# Designing a Minibinder Against an HNH Nuclease Domain

The target is an HNH nuclease domain-containing protein from a bacterium; HNH domains occur in many enzymes that cut DNA. The surface covered by the binder is rich in positive charge and aromatic rings. Arginines and lysines stand on its strands among tyrosines, and two neighboring tryptophans lie near the end of the chain. Such a surface offers a binder two kinds of partner: charges to pair with and flat, greasy faces to pack against.

Target sequence: MGSMKYINLVKGNRTKVDNEDYERLKHYTWYWNKPGYARRYIKYSGGRKTIYLHREIMNTPEGLITDHINRDKLDNRKSNLRIVSYSENGFNRKPDTNNGSGYLGVGWNKAMEKWRVQIEVLGTCVHVGFFDDPKVASEAYRSRKKRWWL

Starting binder sequence: QKLTIEEIMKKVLAEAKRQFKYHSVEEIQEMAIDLFEDILDAQGYDPEFAMDQFDDALNELIEEMEEEARQ

A model of the two together, with the target as the first chain:
């Protein structure tokens, strides 16, 4: 019977999993920061290794990846996971340069009718999110920069 | 401009090195992985192929920096 449960993540969020996966995986400490993946670490004499929850659930073969069908990285039920081949082709979007808010990294996005937060870090423009209130957007900008030492 | 995974890894590791003396090893590890994942996502990459190599490279960097600090 495929009932659903939640595994708690460090810093207070949670992820959906099937009951059988909950029972075998609940004992580990699972780390997560938005918009990333739930992950845990194993330690060994040479350091530590990152283990992704969705790969543990699907037992993903080396050389393949496990994709989230609905794009919710915290929905780790098997019905939302599929094993696929990896592609290095990226989806780049032109950064919005409009800054009508007066806040760093916050600009109005006409198509979404929301304020978009972006941060340039190490030569890459990282999309943080869309917000209704530009003050909330500015707080998201500052919070994300602090997470990266910036 | 689209960066390669190797270029992204090099950039994140260089930043982790600059930050090493200002943070605990655990903070360096968490922040470096978060930054690597975020940049990979922004460039359209899935981290699953790159994370083993990044873990290895980060482990080596931390070992080097800890050894230098003991000198």
């Amino acid at each position: 019977m495929g009932s659903m449960k939640y595994i708690n993540l460090v810093k207070g969020n949670r992820t959906k999993v099937d009951n059988e996966d909950y029972e075998r995986l609940k004992h580990y400490t699972w780390y997560w920061n938005k918009p990333g993946y739930a992950r845990r670490y194993i330690k060994y004499s040479g350091g530590r290794k990152t283990i992704y929850l969705h790969r543990e659930i699907m037992n993903t073969p080396e050389g393949l990846i496990t994709d989230h069908i609905n794009r919710d990285k915290l929905d780790n039920r098997k019905s939302n996971l599929r094993i696929v081949s990896y592609s290095e082709n990226g989806f780049n979007r032109k950064p919005d340069t409009n800054n009508g808010s007066g806040y760093l990294g916050v600009g109005w996005n006409k198509a979404m009718e929301k304020w978009r937060v972006q941060i340039e870090v190490l030569g890459t423009c990282v999309h943080v999110g869309f917000f209704d209130d530009p003050k909330v957007a500015s707080e998201a900008y500052r919070s994300r920069k602090k997470r990266w030492w910036l | 401009q689209k960066l390669t995974i190797e270029e992204i890894m090099k950039k994140v590791l260089a930043e982790a090195k600059r930050q090493f003396k200002y943070h605990s090893v655990e903070e360096i590890q968490e922040m470096a992985i978060d930054l690597f994942e975020d940049i990979l996502d922004a460039q359209g990459y899935d981290p699953e192929f790159a994370m083993d190599q990044f873990d290895d490279a980060l482990n080596e960097l931390i070992e080097e920096m800890e050894e230098e600090a003991r000198q």

Every structure and every effect on binding described here comes from a computer model, not from a laboratory measurement.

The binder is a minibinder of 71 residues, built mainly from three helices. In the starting model, helix 2 lies along target strand residues R39 and R48, where binder residues D34 and E37 both form salt bridges with R39. Helix 3 covers T50, Y52 and R55, with binder residue E48 pairing with R55. Helix 1 reaches toward target residues L122 and W149. Each trial below changes the parent, meaning the best design so far.

## Trial 1: Q19→N

Q19 sits on helix 1 of the binder, where its side chain packs against the target's W149. The mutation to asparagine keeps the amide group but shortens the side chain by one carbon.

This change is predicted to be neutral, and the parent stays as it was. N19 still rests on W149. The likely reason is that the two side chains are so alike: both are polar and uncharged, and either can lie against the ring.

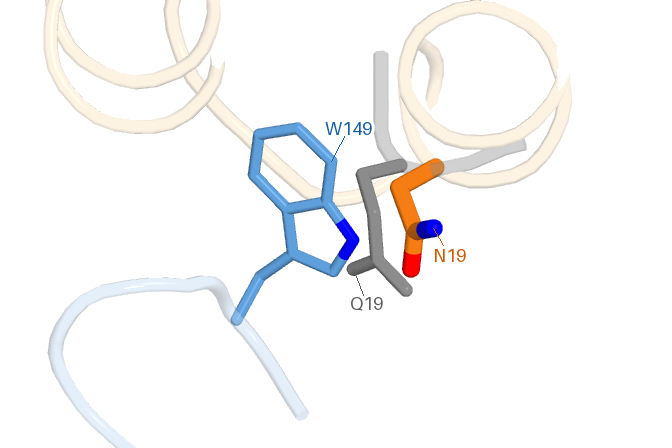
Q19→N beside target residue W149, with the old side chain in gray, the new one in orange and the target in blue. These views use one predicted model apiece and draw its polar contacts as dashes; a bond that most other predictions lack is treated as absent in the text.

## Trial 2: E48→D + F49→L + D55→N

All three mutations fall on helix 3. In the parent, E48 forms a salt bridge with target residue R55, packs on H54, R55 and I65, and hydrogen-bonds to the backbone of T66. F49 packs on Y86. D55 packs on K49 and T50 and hydrogen-bonds to T50, both side chain and backbone.

Together, the mutations are predicted to be strongly deleterious, and none is kept. The model gives no trustworthy placement for the new side chains, so their contacts can't be described. Aspartate is shorter than glutamate and may reach R55 less well, but the trial can't divide the blame among the three.

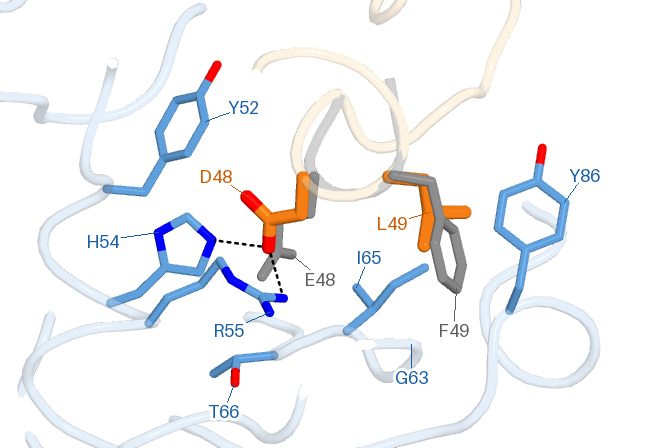
E48→D and F49→L near target residues Y52, H54, R55, G63, I65, T66 and Y86.

## Trial 3: E48→K

Here E48 changes alone, from a negative side chain to a positive one. The parent is still the starting design, so the glutamate being replaced has the same salt bridge to R55, the same packing and the same hydrogen bond to the backbone of T66.

The mutation is predicted to be harmful, and E48 stays. The new lysine has no reliable modelled position. Charge offers a simple explanation: a lysine can't form the salt bridge with R55 and would probably be repelled by it.

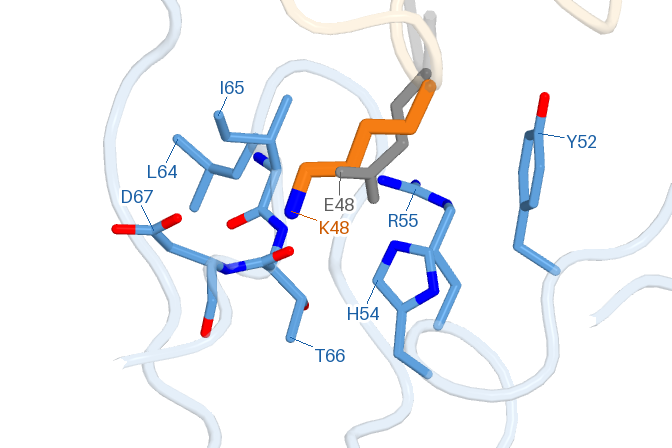
E48→K, laid onto the earlier design's pose, near target residues Y52, H54, R55, L64, I65, T66 and D67.

## Trial 4: E37→F

E37 lies on helix 2, facing the target's strands. It makes a salt bridge with R39, and it both hydrogen-bonds to and packs on Y52. Phenylalanine brings an aromatic ring but no charge.

A strongly deleterious effect is predicted, so the parent is unchanged. The model doesn't settle on a dependable arrangement for F37. Its ring might have been expected to suit Y52, yet it can't replace the salt bridge to R39, and that loss probably matters more.

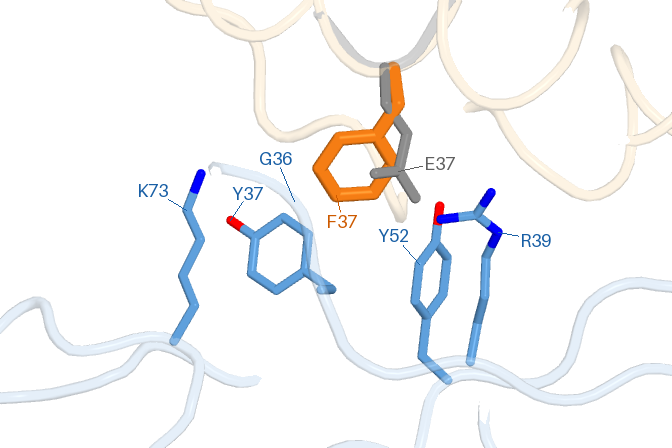
E37→F, laid onto the earlier design's pose, near target residues G36, Y37, R39, Y52 and K73.

## Trial 5: F49→V

F49, near the start of helix 3, packs its ring on the target's Y86. Valine is also hydrophobic, but much smaller and not aromatic.

This mutation is predicted to be strongly beneficial. V49 is carried forward, and the design containing it becomes the parent. V49 still packs on Y86, so the local contact survives the loss of the ring. Elsewhere, binder residues I28 and M31 now pack on W149 and W148, while Y45, D46 and P47 each give up a contact. A smaller side chain may simply fit better here, though the contacts alone don't prove it.

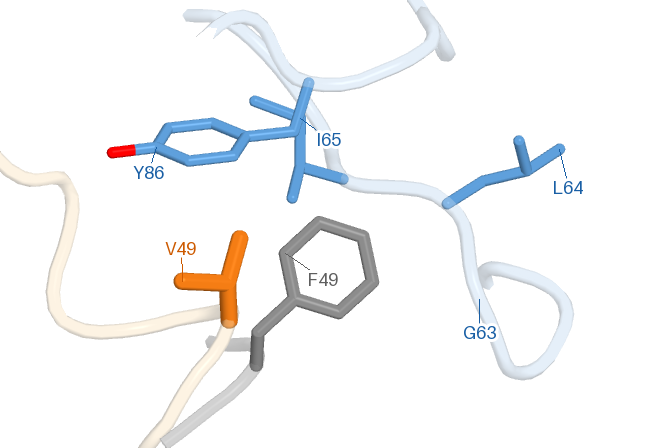
F49→V near target residues G63, L64, I65 and Y86.

## Trial 6: M65→L

M65 is toward the end of helix 3 and has no lasting contact with the target. Leucine is similar in size and also hydrophobic, but branched.

The swap is predicted to be harmful, and M65 remains. L65 doesn't touch the target either. What changes is farther away: I28 loses W149, M31 loses W148 and D41 loses P35, while E15 gains W149. These shifts accompany the poorer result, but they don't show how a residue away from the interface would cause it.

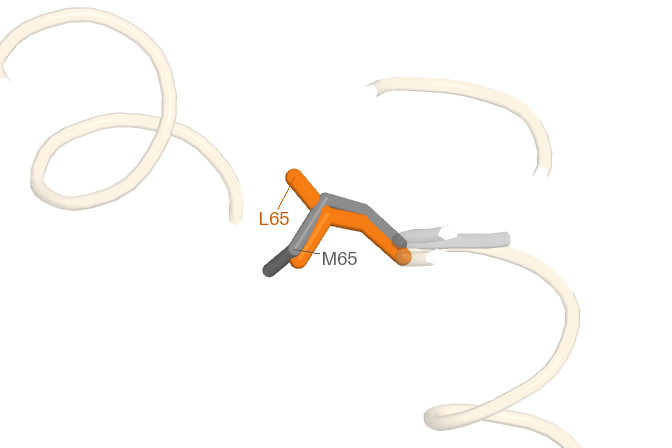
M65→L on helix 3, with no target residue close enough to be drawn.

## Trial 7: Q29→F

Q29 is on helix 2 and packs on the target's R48. Phenylalanine replaces its polar amide with a larger aromatic ring.

On its own, this mutation is predicted to be harmless but no improvement, so Q29 stays in the parent. F29 packs on R48 just as glutamine did, while P47 loses its contact with Y37. A plausible reading is that either side chain can lie along the arginine, since neither carries a charge that would repel it.

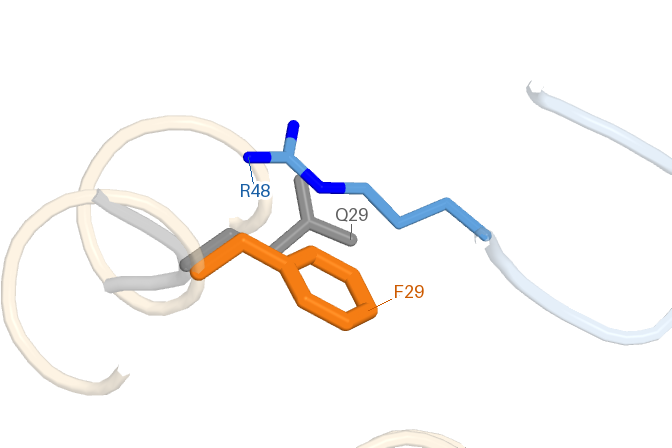
Q29→F against target residue R48.

## Trial 8: E30→K

One position along helix 2, E30 forms a salt bridge with R39 and a hydrogen bond to Y41 in the parent. Lysine reverses its charge.

The prediction is strongly deleterious, and the mutation is dropped. K30 makes only a slight contact with R48, and its links to R39 and Y41 are gone. Nearby, I33 also loses its packing on R39. The probable cause is charge: the parent pairs a negative residue with this arginine-rich patch, whereas the variant adds another positive one.

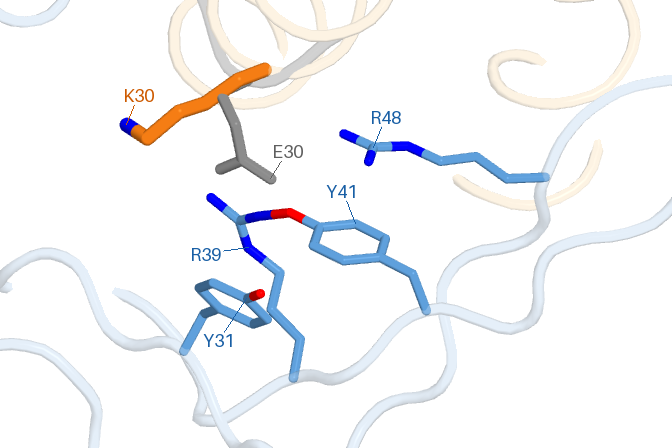
E30→K near target residues Y31, R39, Y41 and R48.

## Trial 9: Q53→E

Q53 is on helix 3 but makes no lasting contact with the target. The mutation to glutamate keeps the size and adds a negative charge.

It is predicted to be neutral, so the parent does not change. E53 has no steady target contact either; the one gain, Y45 packing on E88, is elsewhere. With no partner nearby, the added charge probably has little to act on.

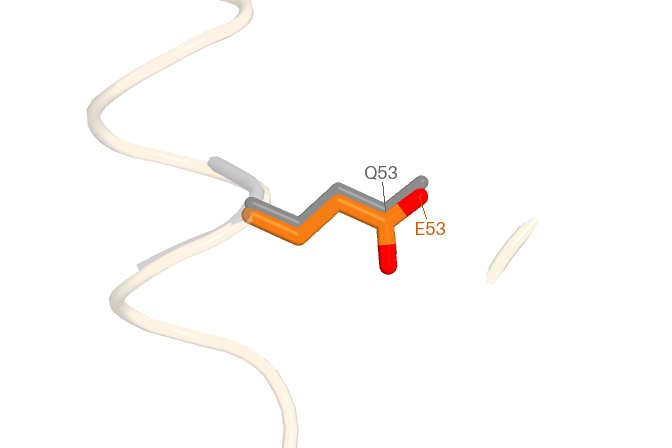
Q53→E on helix 3, with no target residue close enough to be drawn.

## Trial 10: E26→D

E26, at the beginning of helix 2, has no steady contact with the target. Aspartate keeps the negative charge on a shorter side chain.

The mutation is predicted to be deleterious, and E26 is retained. Yet D26 gains a salt bridge with target residue K43, and Y45 gains packing on E88. The listed contacts therefore don't explain the result. It is a useful warning that a new salt bridge in a model need not bring a better prediction overall.

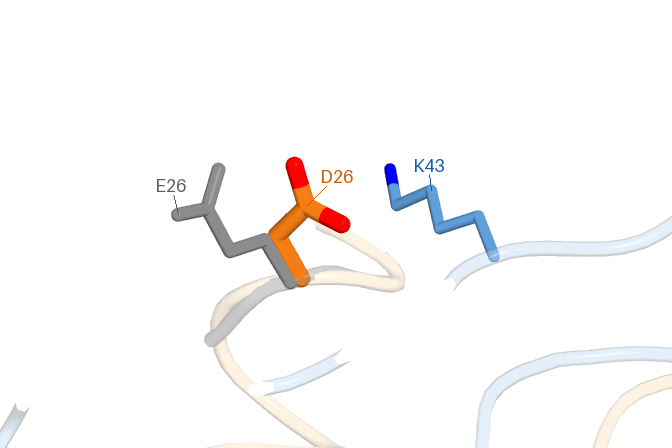
E26→D near target residue K43.

## Trial 11: V25→A + E30→K + I33→V

These three mutations lie on helix 2. V25 makes no steady target contact. E30 has its salt bridge with R39 and hydrogen bond to Y41, and I33 packs on the same two target residues.

The combination is predicted to be strongly harmful, and all three are set aside. A25 still touches nothing on the target, K30 only grazes R48, and V33 makes slight contact with R39 and T50. The reversed charge at position 30 is a likely contributor, because that mutation alone had a similar effect on this parent. The parts played by the other two remain unknown.

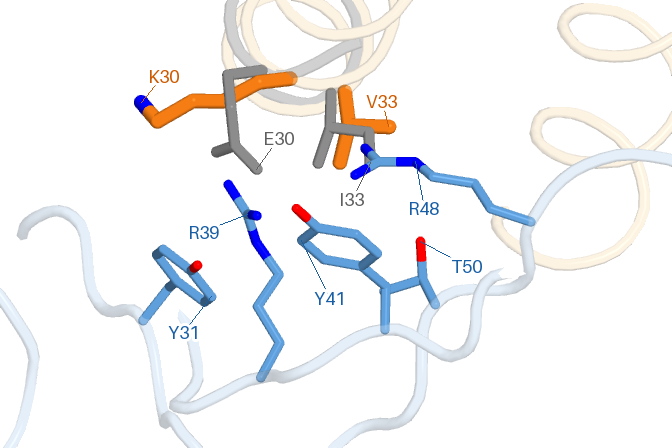
E30→K and I33→V near target residues Y31, R39, Y41, R48 and T50.

## Trial 12: Q29→K

Position 29 changes again, this time to a long, positively charged side chain. The parent's Q29 packs on R48.

The mutation is predicted to be strongly deleterious, so glutamine stays. The model offers no firm position for K29. Repulsion between lysine and R48 is the likely problem, which fits the harmless result for uncharged phenylalanine at the same place.

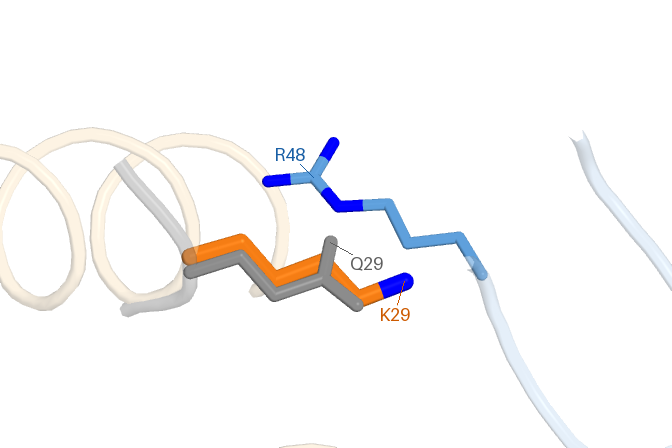
Q29→K near target residue R48.

## Trial 13: Q29→F + I33→V + D38→E

Three helix 2 positions change at once. Q29 packs on R48, and I33 on R39 and Y41. D38 forms salt bridges with R144 and R147, and also packs on and hydrogen-bonds to W148.

Together, these mutations are predicted to be beneficial. All three are carried forward, alongside V49, in the new parent. F29 now packs on Y41 as well as R48, V33 keeps R39 but loses Y41, and E38 holds both salt bridges while exchanging W148 for P35 and V126. Since Q29→F alone was neutral on this same parent, the gain probably depends on the other mutations or on the combination. The trial can't say which.

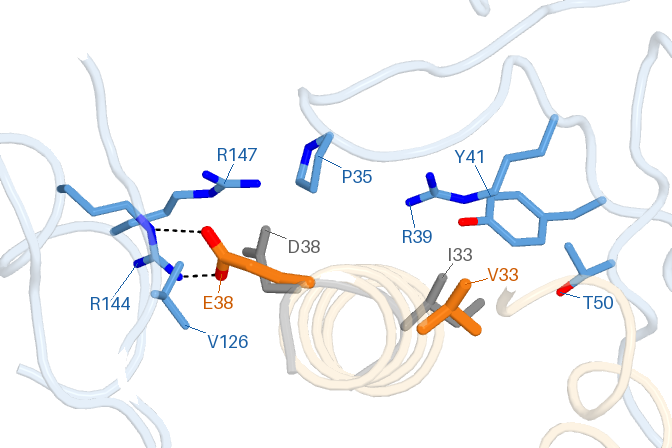
I33→V and D38→E near target residues P35, R39, Y41, T50, V126, R144 and R147.

## Trial 14: E30→K

The charge reversal at position 30 is now tried in the new parent. Here E30 packs on Y31 and Y41, and its salt bridge with R39 is no longer present.

This time the mutation is predicted to be neutral, and E30 is kept. K30 packs on the same two tyrosines and adds a hydrogen bond to Y31. The difference from the earlier result may be that there is no longer a salt bridge at this position to lose. The same mutation can thus fare differently as its surroundings change.

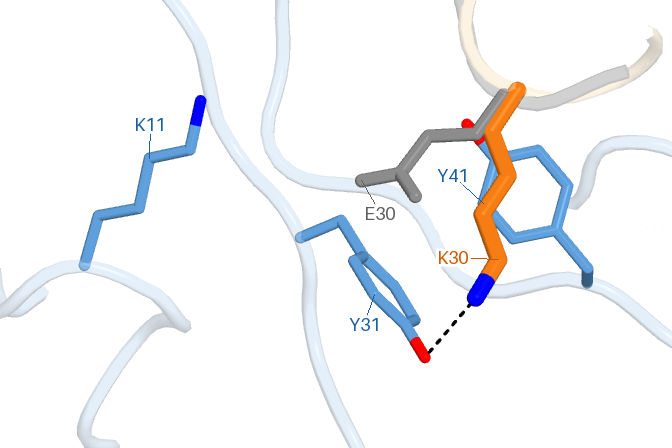
E30→K in the new parent, near target residues K11, Y31 and Y41.

## Trial 15: E15→I + G44→L + E48→L

These mutations are spread across the binder. E15, on helix 1, packs on L122 and W149. G44, in a loop, lies at the edge of contact with Y86, G90 and F91. E48, on helix 3, has its salt bridge with R55, hydrogen bonds to H54 and the backbone of T66, and packing on Y52, H54, R55 and I65.

As a set, they are predicted to be strongly deleterious, and none is carried forward. I15 keeps L122 but loses W149, L44 packs on F91 and N92, and L48 retains only its packing on R55. Replacing a charged residue that pairs with R55 by a hydrophobic one is a likely part of the trouble, but the three effects can't be separated.

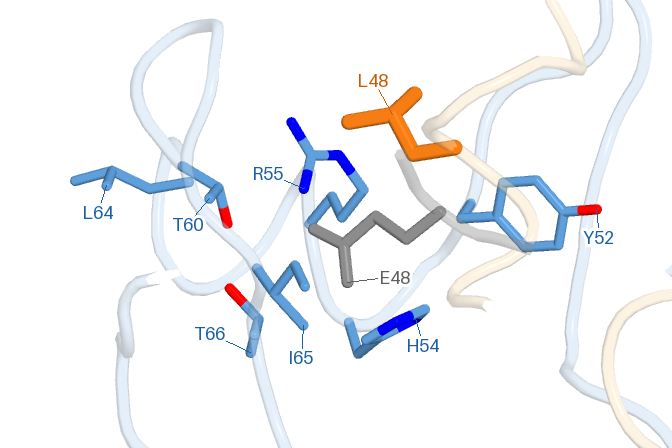
E48→L near target residues Y52, H54, R55, T60, L64, I65 and T66.

## Trial 16: L35→R

L35 sits on helix 2 and packs on V121, L122, W148 and W149, a hydrophobic part of the target. Arginine is longer, polar and positively charged.

The mutation is predicted to be helpful, and R35 joins the parent. R35 itself has no steady target contact, and the binder's modelled pose shifts. On helix 1, I5 now packs on L122 and M9 on W148, while E15 and Q19 lose their contacts there. The new hydrophobic contacts may partly make up for the lost leucine, but they don't fully explain why the prediction improves.

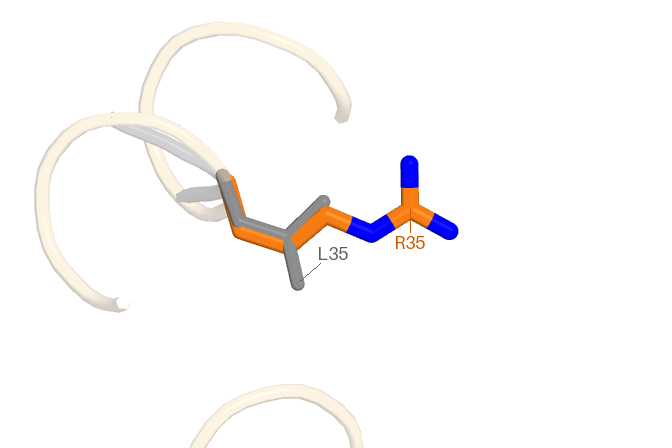
L35→R, with the old binder laid onto the new pose and no target residue close enough to be drawn.

## The final design

The overall best is the design from this last trial. It differs from the start by Q29→F, I33→V, L35→R, D38→E and F49→V, and is predicted to be a far better binder than the starting design.

Final binder sequence: QKLTIEEIMKKVLAEAKRQFKYHSVEEIFEMAVDRFEEILDAQGYDPEVAMDQFDDALNELIEEMEEEARQ

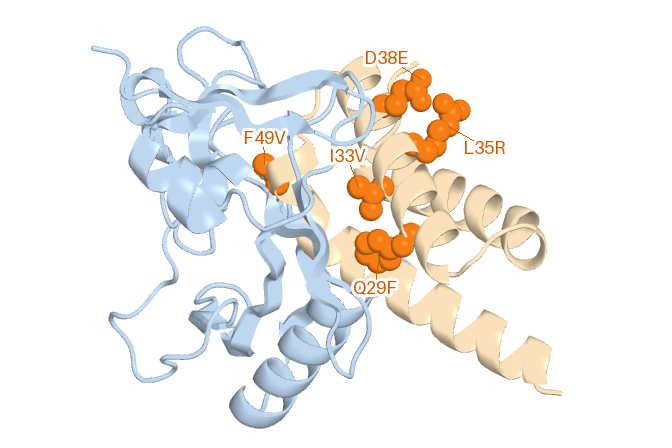
The whole final complex, with the target in pale blue, the binder in pale orange and the side chains that differ from the start as orange spheres.

## What this target wants from a binder

The predictions favor negative side chains opposite the target's arginines. At binder position 48, glutamate suits R55: lysine alone is harmful, and the sets containing aspartate or leucine also fare badly, though those losses are shared with other mutations. At position 37, glutamate serves R39 and Y52, and phenylalanine is a poor substitute. D34 also pairs with R39 in the final model, but it was never varied, so its importance is only inferred.

Position 29, beside R48, accepts an uncharged side chain, either glutamine or phenylalanine, but not lysine. Position 30 is less strict. Glutamate is favored while it pairs with R39, yet lysine is tolerated once that salt bridge is absent.

Against Y86, position 49 favors the compact, hydrophobic valine over phenylalanine. Valine at 33 and glutamate at 38 belong to a successful combination, but their separate value is unknown. Near L122 and W148, the final model uses I5 and M9 from helix 1, and arginine is favored at position 35 even though it makes no steady contact itself.

The main things to avoid are placing positive charge against R48 or R55 and giving up an acidic partner of R39 for a hydrophobic ring. Residues away from the interface deserve care too: the changes at M65 and E26 are both predicted to be harmful for reasons the contacts don't reveal.